# A nanobody against prephenate dehydratase, round by round

The starting design was a 121-residue nanobody that sat with its CDR loops and part of its framework against the prephenate dehydratase domain of the bifunctional chorismate mutase/prephenate dehydratase from Buchnera aphidicola subsp. Schizaphis graminum. All structures and binding effects here were computed, not measured.

Target: SFSFLGPKGSYSHIAASQYAEQNFKTCIENACLSFNEVIQSVENNQTDYAVLPIENSCSGFINEIFDILKKTNLFIIGEINISINHCLLAIKKIELNKIKAVYSHPQPFQQCSYFIKKFPNWKIQYTNSTADAMKKIVKYNITTNAALGSELGSKIYGLKVLYKNLANKKKNITRFILLSR

Starting nanobody: QVQLVESGGGLVQAGGSLRLSCAASGFTISNYSSGWYRQAPGKQRELVAAIFRGGSTLYADFVKGRFTISRGNAKNTVYLQMNSLSVEDTAVYYCATFGSSAPSSSSRDYWGQGTQVTVSS

This is the structural model for those sequences.
Amino acid sequence: SFSFLGPKGSYSHIAASQYAEQNFKTCIENACLSFNEVIQSVENNQTDYAVLPIENSCSGFINEIFDILKKTNLFIIGEINISINHCLLAIKKIELNKIKAVYSHPQPFQQCSYFIKKFPNWKIQYTNSTADAMKKIVKYNITTNAALGSELGSKIYGLKVLYKNLANKKKNITRFILLSR
Amino acid sequence: QVQLVESGGGLVQAGGSLRLSCAASGFTISNYSSGWYRQAPGKQRELVAAIFRGGSTLYADFVKGRFTISRGNAKNTVYLQMNSLSVEDTAVYYCATFGSSAPSSSSRDYWGQGTQVTVSS
Repeated sequence: SFSFLGPKGSYSHIAASQYAEQNFKTCIENACLSFNEVIQSVENNQTDYAVLPIENSCSGFINEIFDILKKTNLFIIGEINISINHCLLAIKKIELNKIKAVYSHPQPFQQCSYFIKKFPNWKIQYTNSTADAMKKIVKYNITTNAALGSELGSKIYGLKVLYKNLANKKKNITRFILLSR
Repeated sequence: QVQLVESGGGLVQAGGSLRLSCAASGFTISNYSSGWYRQAPGKQRELVAAIFRGGSTLYADFVKGRFTISRGNAKNTVYLQMNSLSVEDTAVYYCATFGSSAPSSSSRDYWGQGTQVTVSS
């Protein structure tokens, strides 16, 4: 089983899933609320592997993780690089000029601002996470609503991918490490 | 320990100004994107302003140029300068850092305890 920073559909979830597909037969996933919980889950024998982001090509090192690594007895057993790929998602395929509202956390909006600026009539709706945005457009069930989220999130929440690779910067790669006892 | 502590709230007359501070401890605030949110009684928490790692900013439509978010890296603090306050700005104001440094791993934001801003007519 894998622990990772949630919610389901996060890039940590993508990293865990992709590593599991390459290396394991079946896998139980455990979405955690903090990086400390991710590590503690493995240390306390609740899960077998921890997945943590350590570096992003746009943002640099993730200092919080280094502090955690200094304190843990877990071993780094692998790594995986995940391209950060913001997608425009909707409940049904729809032309972009028919979209009325777009939902997401402030960070993806900033990261996709060049694309978003092309559609000044889109109403921007801020949510607590990309997962929250995807859940909301499913719940509201309005065909003119879209969300910014991950491709994995589209599969989890049953959404159509309208466009991919919306981020302003072409190279946005997060390096994740895997840890175990 | 990650901790955010807001200060600078209080009672102010309409048309007045307040400066909110959000002091970070246990981490370096400049390594994260941050935001100010507010929640009035009976209403949902809403974004007021955000400042991203690279220094760009974002404001909710209702701000209308009245507020400025900024970051003091030497003091490890995020600020919200609020000018031309009106009664509608009365709320508890919360500071948040957007979760993990990975750009789209915003699955968990860290929050302060909030500071009350009350605008009297």

Numbering is sequential along each chain, with no antibody scheme. The binder's L47, F52, L58 and F98 covered a patch around the target's H105, P106, Q107, Q110 and Y126, while CDR3 also reached target L33, F35, I62 and E64. Each round mutated the best design so far, called the reference.

## CDR3, CDR1 and the Q107 patch

Round 1 combined F98→W, S107→R and D109→E in CDR3. F98 had rested on target H105, P106 and Q107, S107 had grazed L5 and G6, and D109 had hydrogen-bonded to H105. The binder bearing these mutations was predicted to engage the target about as tightly as the reference, which stayed. Its pose was too uncertain to interpret.

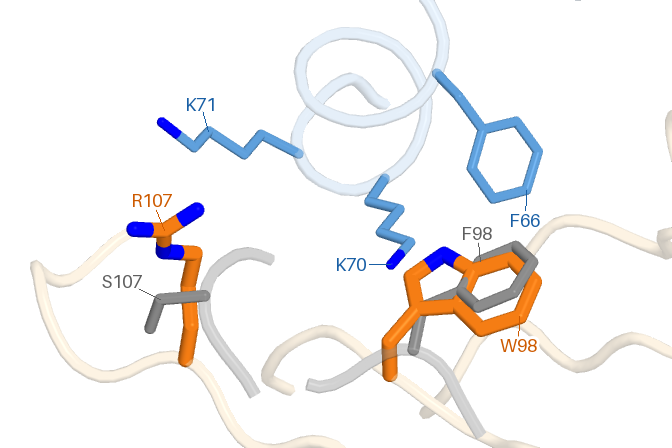
F98→W and S107→R near target F66, K70 and K71, with the old binder overlaid on the new pose (old side chains gray, new orange, target blue). In every panel, a dashed line is a polar contact in that particular model; the text counts only contacts that most of the models share.

Round 2 made S33→D in CDR1, with S104→D and S107→E in CDR3. S33 had brushed target Q107, S107 had brushed L5 and G6, and S104 had lacked a steady partner. The model estimated that the trio boosted binding, and it became the reference. D33 hydrogen-bonded to target Q107 and D104 settled against Y11 and T130, while E107 held nothing consistently. Binder Y32 lost its bond to E64, and R108 left L33. Carboxylates accept hydrogen bonds well from glutamine, so D33 may have helped, though no mutation was isolated.

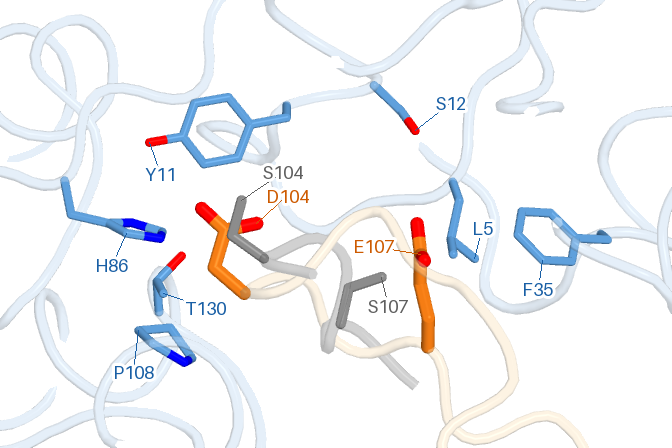
S104→D and S107→E, with target L5, Y11, F35 and T130.

## CDR2 and the middle of CDR3

Round 3 tried F52→S, G99→D and E107→Y. Only F52, in CDR2, had made steady contact, covering target P106, Q107 and Q110. With these in place, the modelled binder plausibly bound about the same, and the reference stayed. In a shifted pose, S52 lost that patch, but Y107 met target L5, S34, F35 and E64, and D99's backbone bonded to Q107. These gains may have offset the missing phenylalanine.

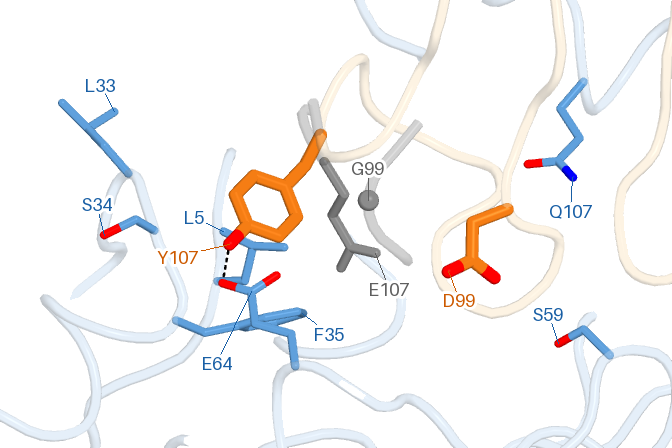
E107→Y and G99→D, with target L5, F35, E64 and Q107.

Round 4 tested A102→H, where alanine had only skimmed target P53, I62, Q107 and T174. Compared with the reference, the variant showed essentially no change in predicted affinity and was not kept. The pose moved, and histidine lay against target Y11, I84, T174 and F176. The cost of burying a polar ring may have cancelled the added contact.

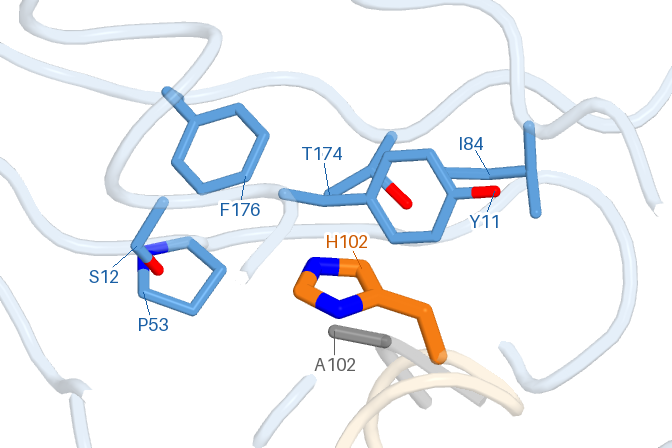
A102→H among target Y11, I84, T174 and F176.

Round 5 brought S100→P, D104→E and R108→P. S100 had lightly touched target F35, I62 and E64, D104 had leaned on Y11 and T130, and R108 had no regular partner. As for predicted binding, this variant roughly matched the reference and was set aside. P100 sat more snugly on the same neighbors, and E104 added a hydrogen bond to target T130. The contacts do not explain why no gain followed.

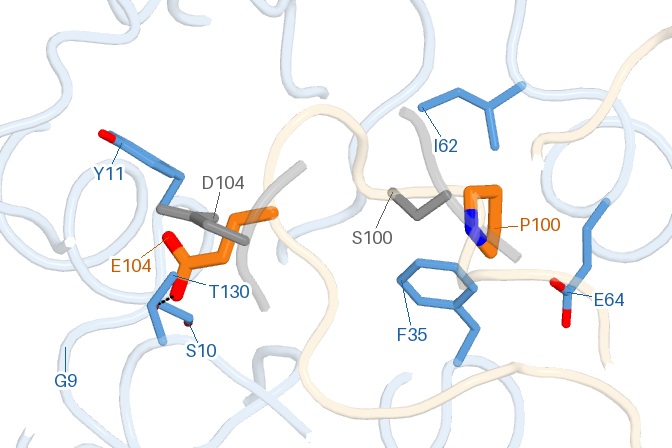
D104→E and S100→P, with target Y11, T130, F35, I62 and E64.

Round 6 made F52→N alone, replacing the ring over target P106, Q107 and Q110. All told, the variant was predicted to bind far more weakly and was dropped. No reliable pose emerged. Aromatic rings stack well on proline, and a small polar side chain probably could not substitute without the accompanying changes that serine had in round 3.

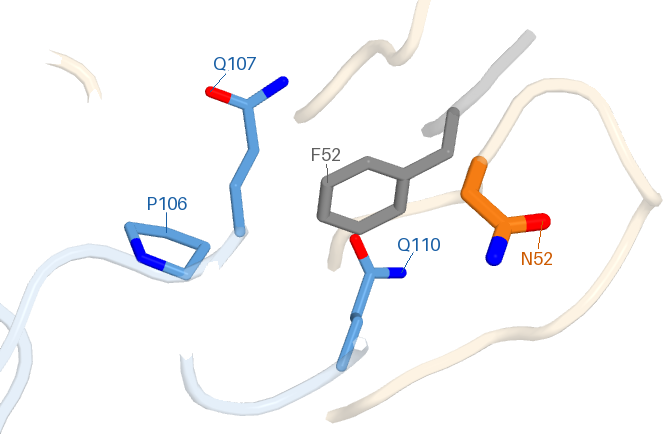
F52→N beside target P106, Q107 and Q110.

## Around the target's Y11 and Q110

Round 7 combined Y32→K, S101→T and D104→W. Y32, in CDR1, had grazed target E64, S101 had rested on N56 and I62, and D104 on Y11 and T130. This binder was expected to engage the target less tightly than the reference and was discarded. W104 made broad contact, including hydrogen bonds to target N56 and N172. However, the pose shifted, T101 moved to target F35 and E64, K32 found no partner, and binder R53 stopped resting on S59. The bulky tryptophan may have displaced the loop.

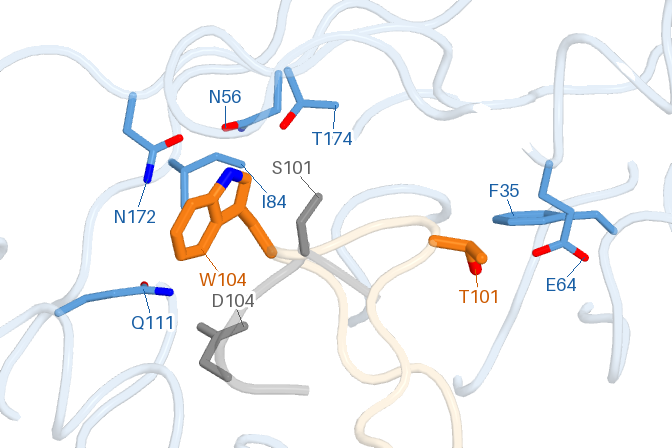
D104→W and S101→T near target F35, N56, E64 and N172, with the old binder overlaid on the new pose.

Round 8 tried D33→S, G54→D and D104→E. D33 had bonded to target Q107, D104 had touched Y11 and T130, and G54 in CDR2 had made no lasting contact. The model estimated that the set diminished binding, so the reference stood. D54 bonded to target Q110 and E104 to the Y11 and T130 backbones, but in the altered pose S33 only brushed Q107 and F52 slipped off it. Since E104 had been tolerated in round 5, the looser hold on Q107 was a plausible cause.

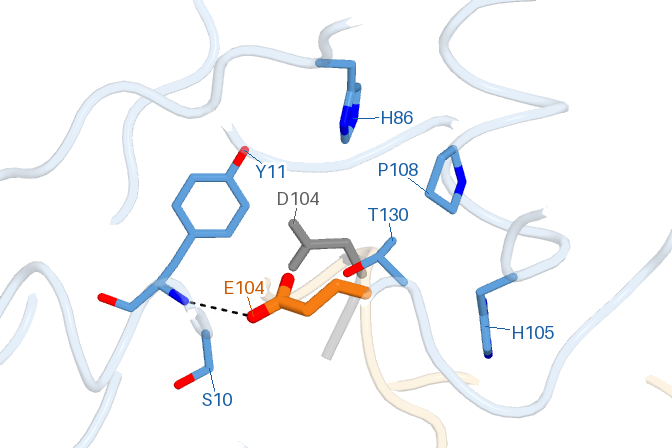
D104→E beside target S10, Y11 and T130.

Round 9 joined G54→D with S101→Y and P103→A. G54 had been unengaged, S101 had lain against target N56 and I62, and P103 against Q107 and Q111. With these in place, the modelled binder plausibly bound better, and it became the reference. D54 again hydrogen-bonded to target Q110, while Y101 only skimmed Y11, I84 and Q107, and A103 had no stable contact. The new bond or a freer loop may have helped, but the contributions could not be separated.

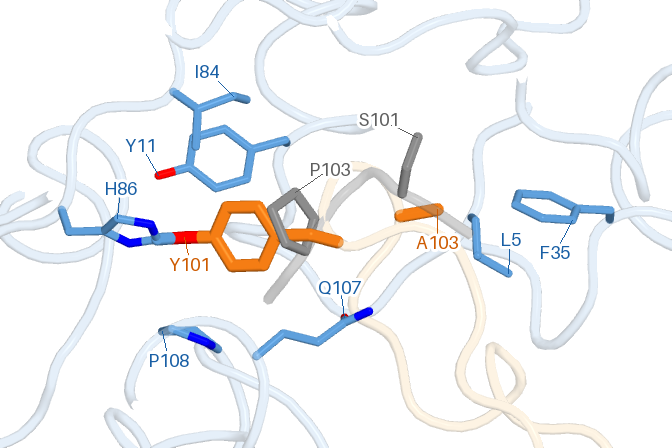
S101→Y and P103→A, with target Y11, I84 and Q107.

## The H105 edge and the flanks of CDR3

Round 10 tested D109→Y, where aspartate now made only glancing contact with target H105. Compared with the reference, this binder showed a gain in predicted affinity and replaced it. Y109 pressed against target H105 and hydrogen-bonded to both it and the N128 backbone. Tyrosine likely suited this edge by offering a ring for histidine and a hydroxyl with longer reach.

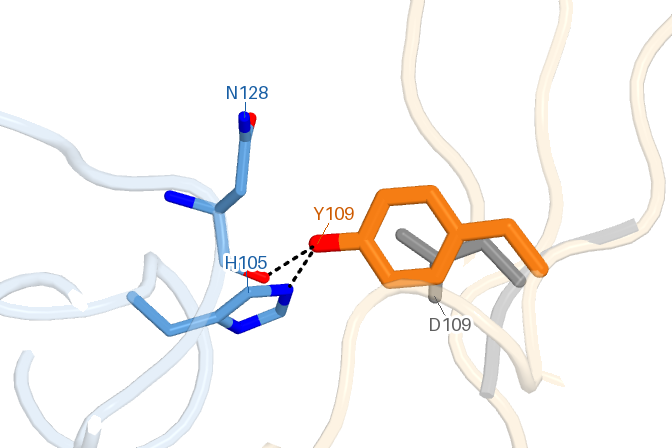
D109→Y beside target H105 and N128.

Round 11 made D33→L, F98→N and Y110→R. D33 had bonded to target Q107, F98 had covered H105 through Q107, and Y110 had rested on E64. For this combination, predicted binding was far looser, and it was rejected. No dependable pose was found, though losing both a hydrogen-bond acceptor and a ring at Q107 could account for the drop.

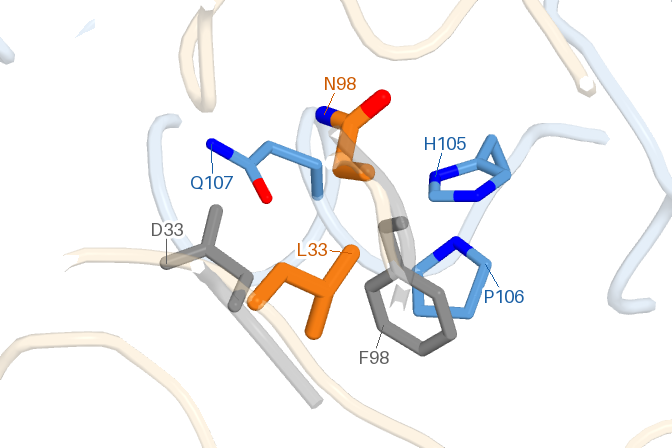
F98→N and D33→L, with target H105, P106 and Q107.

Round 12 tried A103→P. In the current reference, alanine touched target H105 and Q107 and shared a backbone hydrogen bond with T130. Overall, the variant was computed to bind much as before, so alanine stayed. Proline met target H86, Q107, P108 and Q111, and binder Y101 gained contacts as D104 lost some, suggesting an even trade.

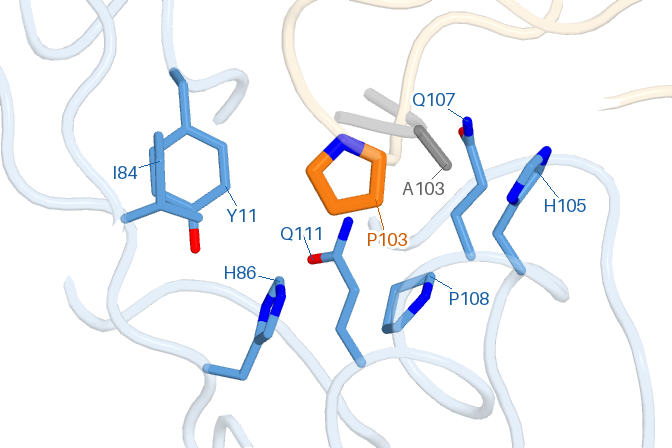
A103→P among target H86, Q107, P108 and Q111.

Round 13 tested R108→V, where arginine now lay across target L5 and F35. The binder bearing valine was predicted to engage less tightly than the reference and was not kept. V108 made no steady contact, the pose shifted, and binder L58 left target F109 and Y126. Valine may have lacked the reach, which would have mattered less in round 5, when proline replaced an unengaged arginine.

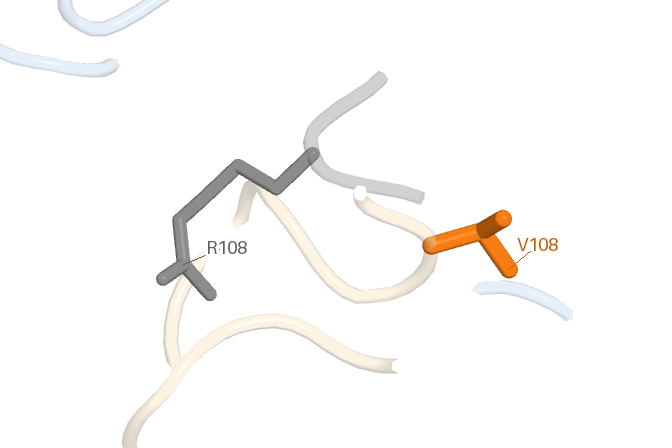
R108→V, with the old binder overlaid on the new pose and no target residue near enough to draw.

Round 14 combined D54→Y, F98→T and S106→L. D54 had bonded to target Q110, F98 had covered H105 through Q107, and S106 had touched N128. The model estimated that these mutations greatly diminished binding, and the reference stayed. The pose was unresolved. Losing the ring at 98 was a suspect, as in round 11, but was never tested alone.

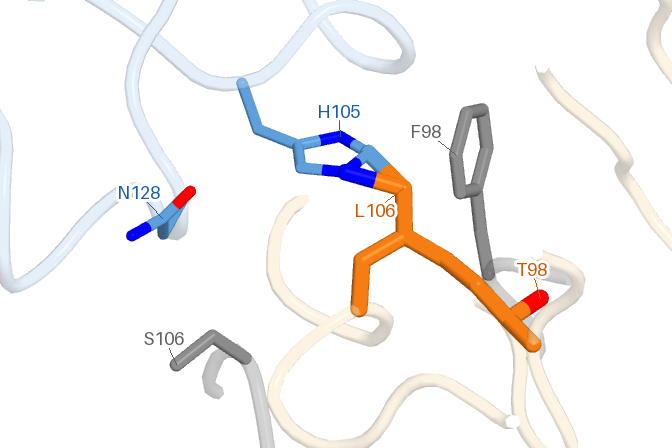
S106→L and F98→T near target H105 and N128, with the old binder overlaid on the new pose.

## What this target wants

The best design came from round 10 and carried S33→D, G54→D, S101→Y, P103→A, S104→D, S107→E and D109→Y. Its predicted binding was far better than the start's, with moderate confidence in the interface.

Final nanobody: QVQLVESGGGLVQAGGSLRLSCAASGFTISNYDSGWYRQAPGKQRELVAAIFRDGSTLYADFVKGRFTISRGNAKNTVYLQMNSLSVEDTAVYYCATFGSYAADSSERYYWGQGTQVTVSS

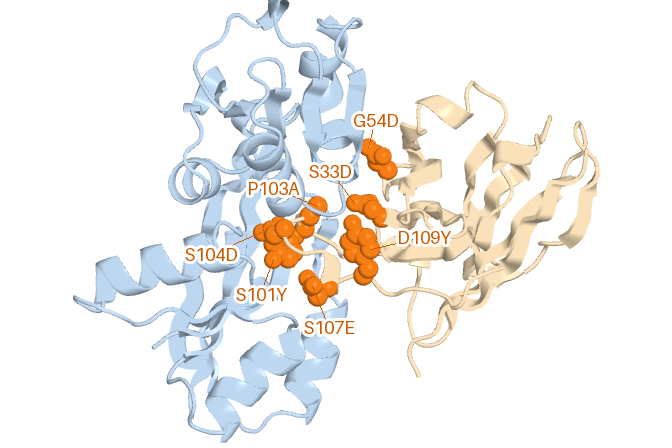
The final complex, with the target pale blue, the binder pale orange and the mutated side chains as orange spheres.

The predictions favored a firm hold on the target's H105 to Q110 stretch: aromatic rings at binder positions 52 and 98, leucines at 47 and 58, and aspartates at 33 and 54 to hydrogen-bond with Q107 and Q110. They also favored tyrosine at binder position 109 against H105, the only gain traced to a single mutation.

Elsewhere in CDR3, the favored design placed Y101 against target P53, N56 and I62 with a bond to S12, D104 beside Y11, and the long R108 over L5 and F35. Position 103 accepted alanine or proline.

The predictions argued against uncompensated small polar residues at 52 and valine at 108. Less certainly, they disfavored losing the ring at 98 or the aspartate at 33, and placing tryptophan at 104. Extra contacts alone often brought no predicted gain, particularly when the pose shifted.